The target was a META domain-containing protein from Flavobacterium, possibly just one domain of it.

Target sequence: MKKLMLALGFGALLIITSCKTTKDASANLSIDYLTATAWELTEINGKAVSTADFGNGAPTATFTAEHKINGKGGCNGYGGAWNLNDEGGMNISEVMSTKMWCENAKGENDYFKALAEVTTAKVEKDKLTLMKGVNAVLVFKPAAAK

Starting minibinder: GDRRIPTIELPSPNSPRGRRAAQLANDYVFENVFRRGPQDPERLRRAFAYLRRLARRYGLDFRYDPDFFSN

Backbone model:
Amino acid sequence: MKKLMLALGFGALLIITSCKTTKDASANLSIDYLTATAWELTEINGKAVSTADFGNGAPTATFTAEHKINGKGGCNGYGGAWNLNDEGGMNISEVMSTKMWCENAKGENDYFKALAEVTTAKVEKDKLTLMKGVNAVLVFKPAAAK
Amino acid sequence: GDRRIPTIELPSPNSPRGRRAAQLANDYVFENVFRRGPQDPERLRRAFAYLRRLARRYGLDFRYDPDFFSN
Repeated sequence: MKKLMLALGFGALLIITSCKTTKDASANLSIDYLTATAWELTEINGKAVSTADFGNGAPTATFTAEHKINGKGGCNGYGGAWNLNDEGGMNISEVMSTKMWCENAKGENDYFKALAEVTTAKVEKDKLTLMKGVNAVLVFKPAAAK
Repeated sequence: GDRRIPTIELPSPNSPRGRRAAQLANDYVFENVFRRGPQDPERLRRAFAYLRRLARRYGLDFRYDPDFFSN
């Protein structure tokens, strides 16, 4: 009538989980937003970008998956390297630029100086904030066109 | 040692033709050096060769960053 069938003792380890889930991709969202977008400067040292300082267009920054940064600081081009850690620490290094005289681009040196001071980044889908410590020094929006 | 950002100095001419040469040089360096990443010695060497040819063609004189060339 009743059979007490207690199948105990498959010590078969049922720990089948989590090897796959240890590759958490959530840490890559900031890098994905950063590298998918060309960035255009909107603020420098707490002030809106103005044509008085950037008459040839706002500075730009592109961050590549190969950890290179490039753009224009006014009319001169520049290139360098970037690294972003899991805590939002950003290092921008090895920066080099051309130097030609550019009418109405007197803010260009301030841009390059601010880039060199960056220690931290906050990366959002539609906004990039580069900071010296907790102080925003450069704020970008996605570049138009696309 | 200067603490400023290393630069590739372009011509500063007084004519429309010279200004166009400076723009061509700036575009070339951007596309072949800066877009490709940090200073690759071979890309830099090719860029300077191009800049010298451009300067000869336009009768221009380039200035260079001494720290950039000294090493």

Every structure and outcome here was predicted by computation, and none was measured in an experiment.

The first mutant combined P11D and A22S in the binder, and it ranked better than the starting design. Position 11, in a loop, had no steady contact with the target as either proline or aspartate. In the first helix, A22 had grazed the target's M100, and serine also brushed W101. Nearby, the binder's N14 and R19 came to rest against W101 and its A25 against M100, although I8, L10 and N26 each gave up a contact. A closer fit around M100 and W101 may explain the gain, but neither mutation can be credited alone. This mutant became the current lead.

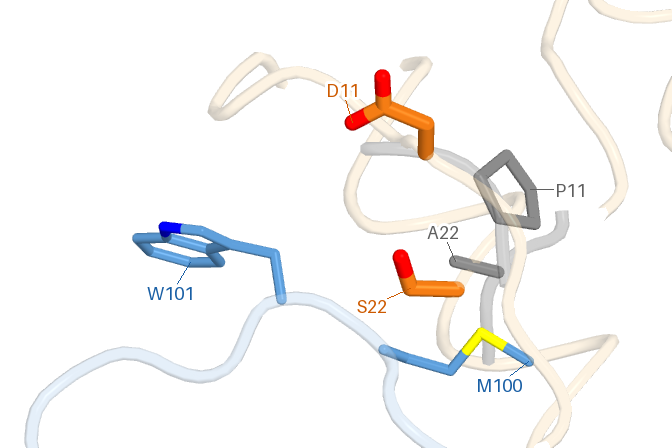
A22S and P11D with the target's M100 and W101, showing old side chains in gray, new ones in orange and target residues in blue. These views use one predicted model apiece and draw its polar contacts as dashes; the discussion ignores those that don't recur across predictions.

Adding N14L and F34I brought a large predicted loss. In the current lead, the loop residue N14 lay against the target's W101, while F34, on the first helix, covered G77, Y78, G79, M96, S97 and T98. Glycines leave the backbone exposed, which suits a flat aromatic ring, and a branched isoleucine may cover such a surface poorly. The mutant could not be placed on the target with confidence, however, so its contacts were unknown and either mutation could have been responsible.

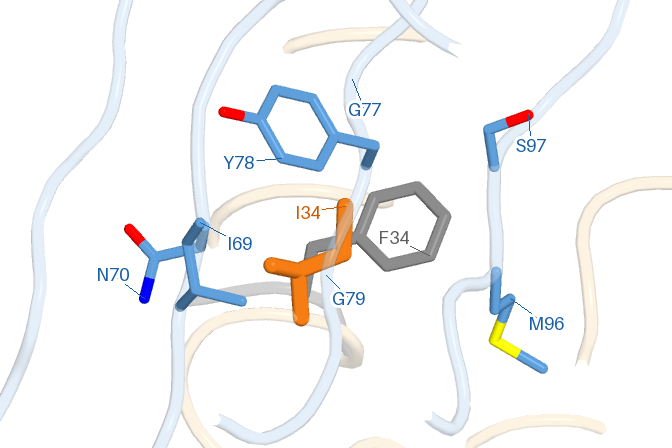
F34I with the target's I69, N70, G77, Y78, G79, M96 and S97.

The predicted effect of P6R was positive. Position 6 sits in a binder strand that pairs with the target's backbone, and proline there had hydrogen bonded to S97. Arginine kept that bond, added a backbone bond to V95 and leaned against M96. Proline lacks the amide hydrogen that other residues can donate, so the benefit plausibly came from fuller strand pairing more than from the charge. The binder's R3 also gained a hydrogen bond to the backbone of the target's I92. P6R was carried into the current lead.

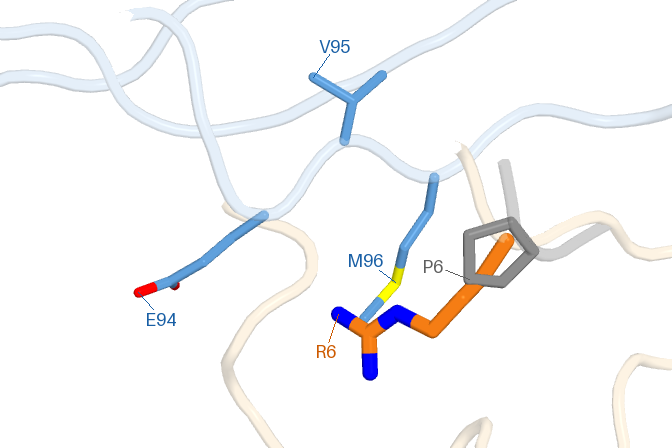
P6R with the target's E94, V95 and M96.

A mutant with the loop mutations R4T and N14Y ranked worse. Threonine only skimmed the target's V95, as arginine had, and tyrosine sat against W101, as asparagine had. Elsewhere, the binder's R3 lost its bond to I92 and S22 eased away from M100. The contacts at the mutated positions did not explain the loss, and both mutations were dropped.

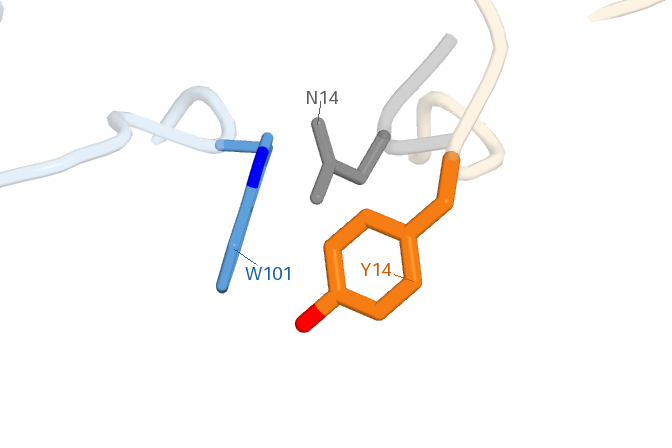
N14Y with the target's W101.

I5T together with F34W gave a predicted loss. The binder's I5, just before the strand, had nestled against the target's V95, M96 and F112, and the smaller, more polar threonine no longer reached F112. Tryptophan at 34 kept most of the phenylalanine's contacts and hydrogen bonded to the backbone of G77, but it lost G79. Either a polar group on a hydrophobic patch or an oversized ring could have cost more than that bond returned.

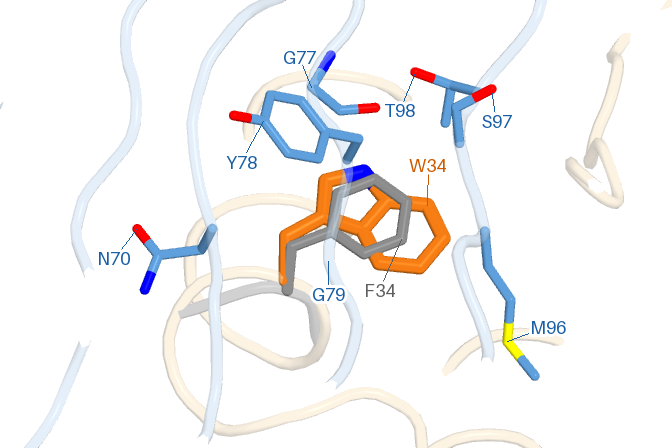
F34W with the target's N70, G77, Y78, G79, M96, S97 and T98.

With L10F and F34R, the predicted effect was strongly negative. The strand residue L10 had rested on the target's M100, and F34 on the glycine-rich surface around Y78. No reliable bound arrangement emerged for the mutant. A charged, flexible arginine seems a poor substitute for a ring lying on that surface, though the bulkier residue at 10 may also have interfered. The current lead stayed as it was.

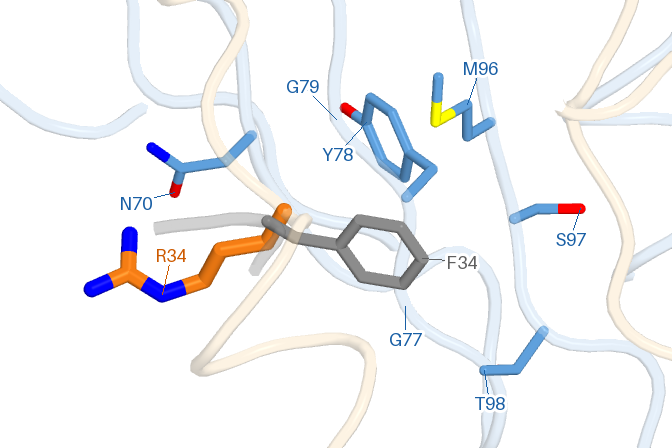
F34R, laid onto the earlier design's pose, with the target's N70, G77, Y78, G79, M96, S97 and T98.

F68M, in the loop near the binder's C-terminus, left the ranking about the same. Methionine lay against the target's M96 just as phenylalanine had, suggesting that this contact did not need an aromatic ring. The mutation was not kept.

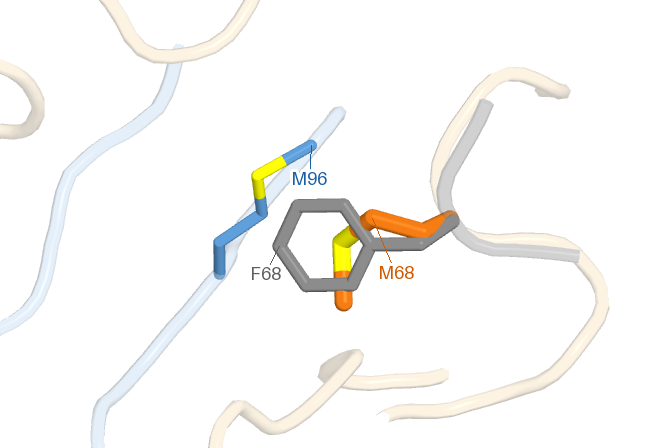
F68M with the target's M96.

The next mutant paired the reversion R6P with R35E, and it ranked worse. Restoring proline removed the backbone bond to the target's V95, while the bond to S97 and the contact with M96 survived. On the first helix, position 35 hardly met the target's N70 with either charge. The binder's S22 and P38 also lost contacts with M100 and G80, respectively. The result agreed with the earlier gain from P6R, although the charge reversal may have contributed.

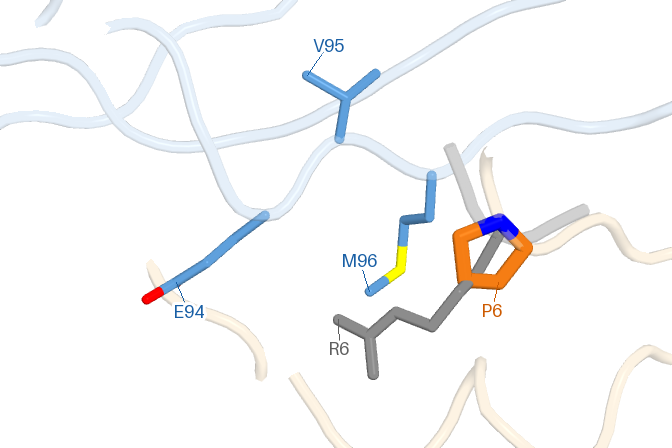
R6P with the target's E94, V95 and M96.

Shortening a strand residue with I8V produced a predicted loss. Valine retained the backbone bonds to the target's S97 and K99 and even added a contact with T98, while the binder's R3 let go of I92. These changes offered no clear explanation. The extra carbon of isoleucine may have helped the binder's own packing, and I8 stayed.

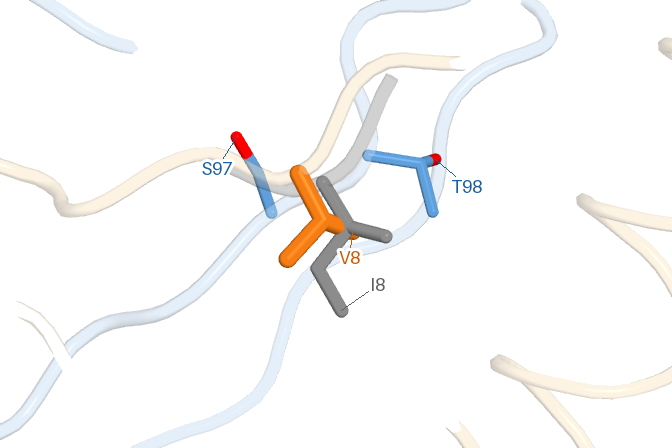
I8V with the target's S97 and T98.

I5F had a roughly neutral predicted effect. The ring kept isoleucine's contacts with the target's V95 and F112 and reached A116, but both it and the neighboring R6 lost touch with M96. It appeared to trade one part of the hydrophobic patch for another, and it was not adopted.

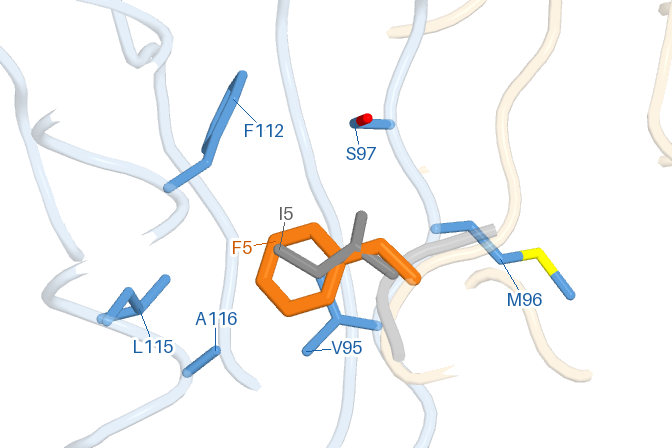
I5F with the target's V95, M96, S97, F112, L115 and A116.

The smaller I5V also ranked about level with the current lead, which kept its isoleucine. Valine held on to the target's V95 and M96 but fell short of F112. Threonine had made the same contacts, so losing F112 was probably not the reason I5T with F34W fared badly. The hydroxyl or the tryptophan was the likelier cause.

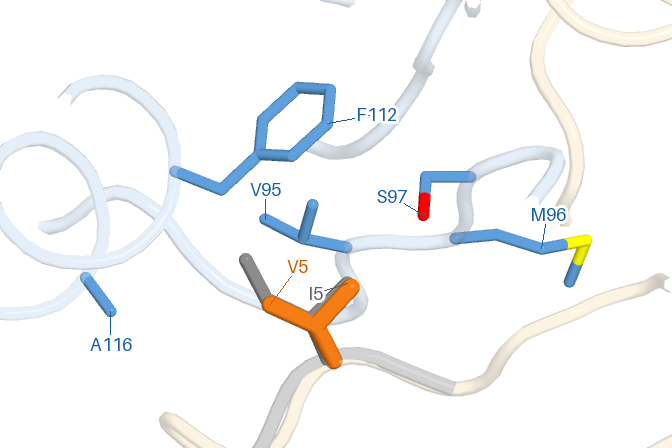
I5V with the target's V95, M96, S97, F112 and A116.

Combining A25N and Q39H made the design rank far worse. A25, on the first helix, had sat against the target's M100, and Q39, in the following loop, had hydrogen bonded to the target's K68 and E94. Neither replacement kept a steady contact, and the binder's L10 came off M100 too. Glutamine's flexible amide can donate and accept hydrogen bonds at once, and histidine may have lacked the geometry to do the same here. Asparagine may also have been too large or polar beside M100, and the two effects could not be separated.

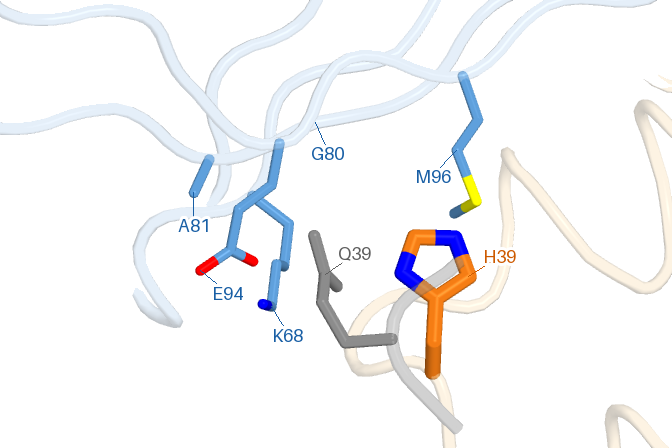
Q39H with the target's K68, G80, A81, E94 and M96.

T7I gave neither a predicted gain nor a loss. Both side chains lay against the target's K99, and both are branched in the way that strands favor, so the threonine hydroxyl seemed dispensable. Small shifts elsewhere, including a bond from the binder's S22 to the backbone of W101, brought no net benefit, and T7 remained.

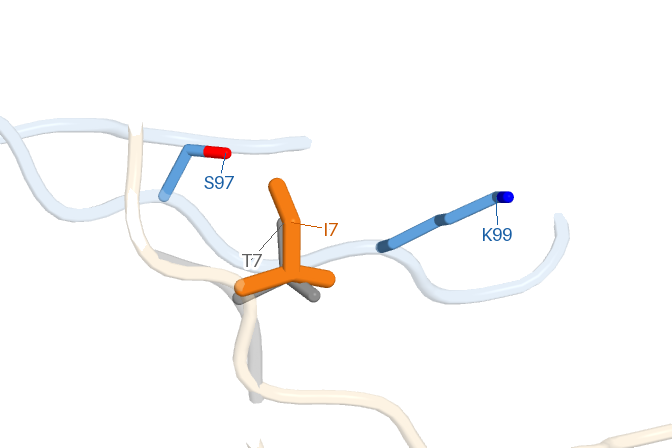
T7I with the target's S97 and K99.

For F30L, the predicted effect was negative. From the first helix, phenylalanine had spanned the target's G71 and K72, whereas leucine reached only K72. With no other mutation involved, this suggested that the flat ring was valuable for covering the exposed backbone at the glycine. F30 was retained.

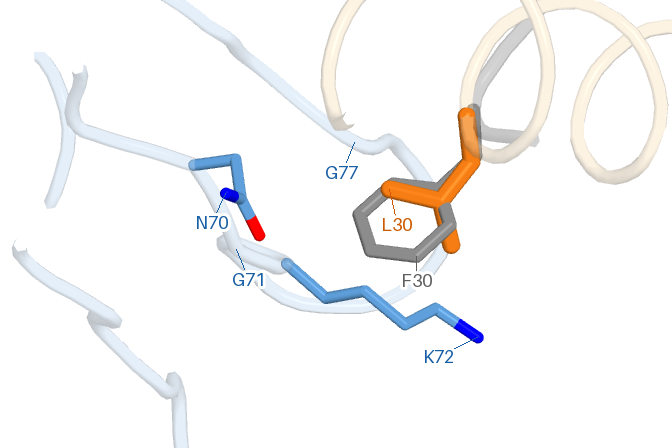
F30L with the target's N70, G71, K72 and G77.

S15T and F68I, both in binder loops, together yielded a predicted gain. Position 15 had no steady target contact before or after, and isoleucine took over phenylalanine's place against the target's M96, so the contacts did not account for the result. The bond from the binder's R3 to I92 disappeared, as it had in several neutral and losing mutants, making it a poor guide to ranking. Both mutations joined the current lead.

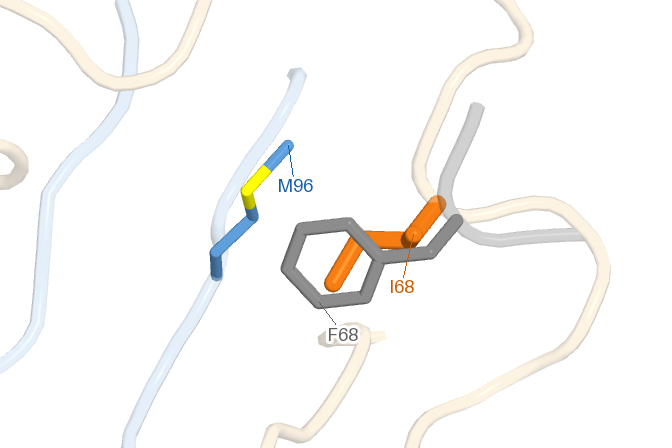
F68I with the target's M96.

A mutant carrying F30L and Q39V ranked worse than this new lead. Leucine again kept the target's K72 and lost G71. Valine touched M96 but could not replace glutamine's hydrogen bonds to the target's K68 and E94, and the binder's adjacent P38 lifted off G79, G80 and M96. Since F30L had already caused a loss alone, the cost of Q39V remained uncertain. Neither was kept.

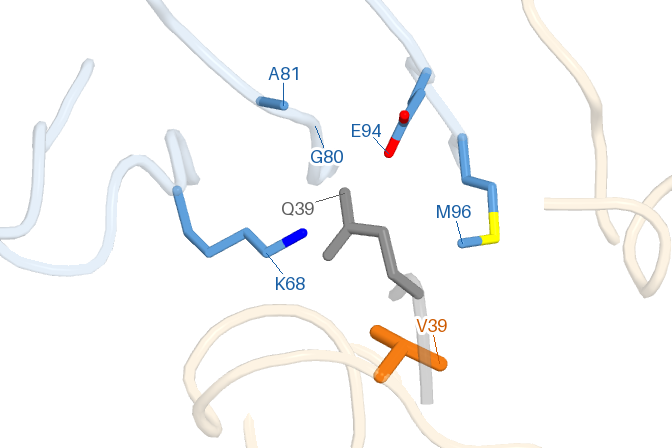
Q39V with the target's K68, G80, A81, E94 and M96.

The best design overall carried P6R, P11D, S15T, A22S and F68I. It ranked far better than the start, and its interface was predicted with confidence.

Final sequence: GDRRIRTIELDSPNTPRGRRASQLANDYVFENVFRRGPQDPERLRRAFAYLRRLARRYGLDFRYDPDIFSN

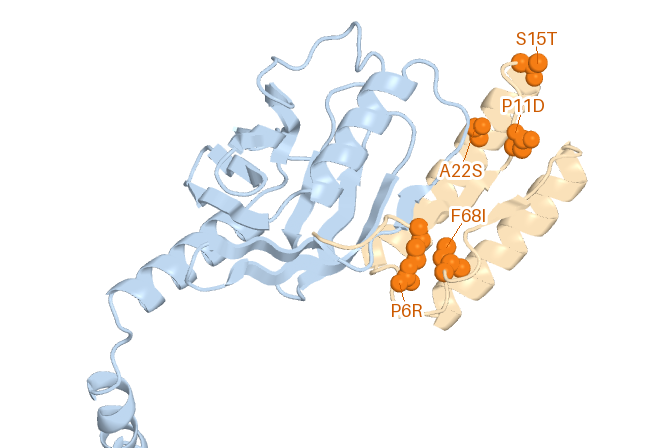
The whole final complex, with the target in pale blue, the binder in pale orange and side chains that differ from the start as orange spheres.

For this target, the predictions favor a binder strand whose positions 6 and 8 pair with the backbone of the target's V95, S97 and K99. Arginine was preferred to proline at 6, and isoleucine to valine at 8. They also favor phenylalanines at binder positions 30 and 34, lying over the target's G71 and its G77 to G79 stretch. The evidence was direct for F30, while every replacement of F34 ranked worse in the company of another mutation.

Around that core, the best modelled design placed nonpolar L10 and small residues at 22 and 25 against the target's M100, with N14 and R19 against W101. Its N26, never varied, hydrogen bonded to the target's C75, N76 and T98, and its Q39 bridged the target's K68 and E94. Binder positions 5 and 68 accepted several hydrophobic side chains near the target's M96, and position 7 took threonine or isoleucine. The predictions argue against proline at 6 and leucine at 30, and more tentatively against replacing F34, putting a larger polar residue at 25 or giving up the hydrogen bonds of Q39.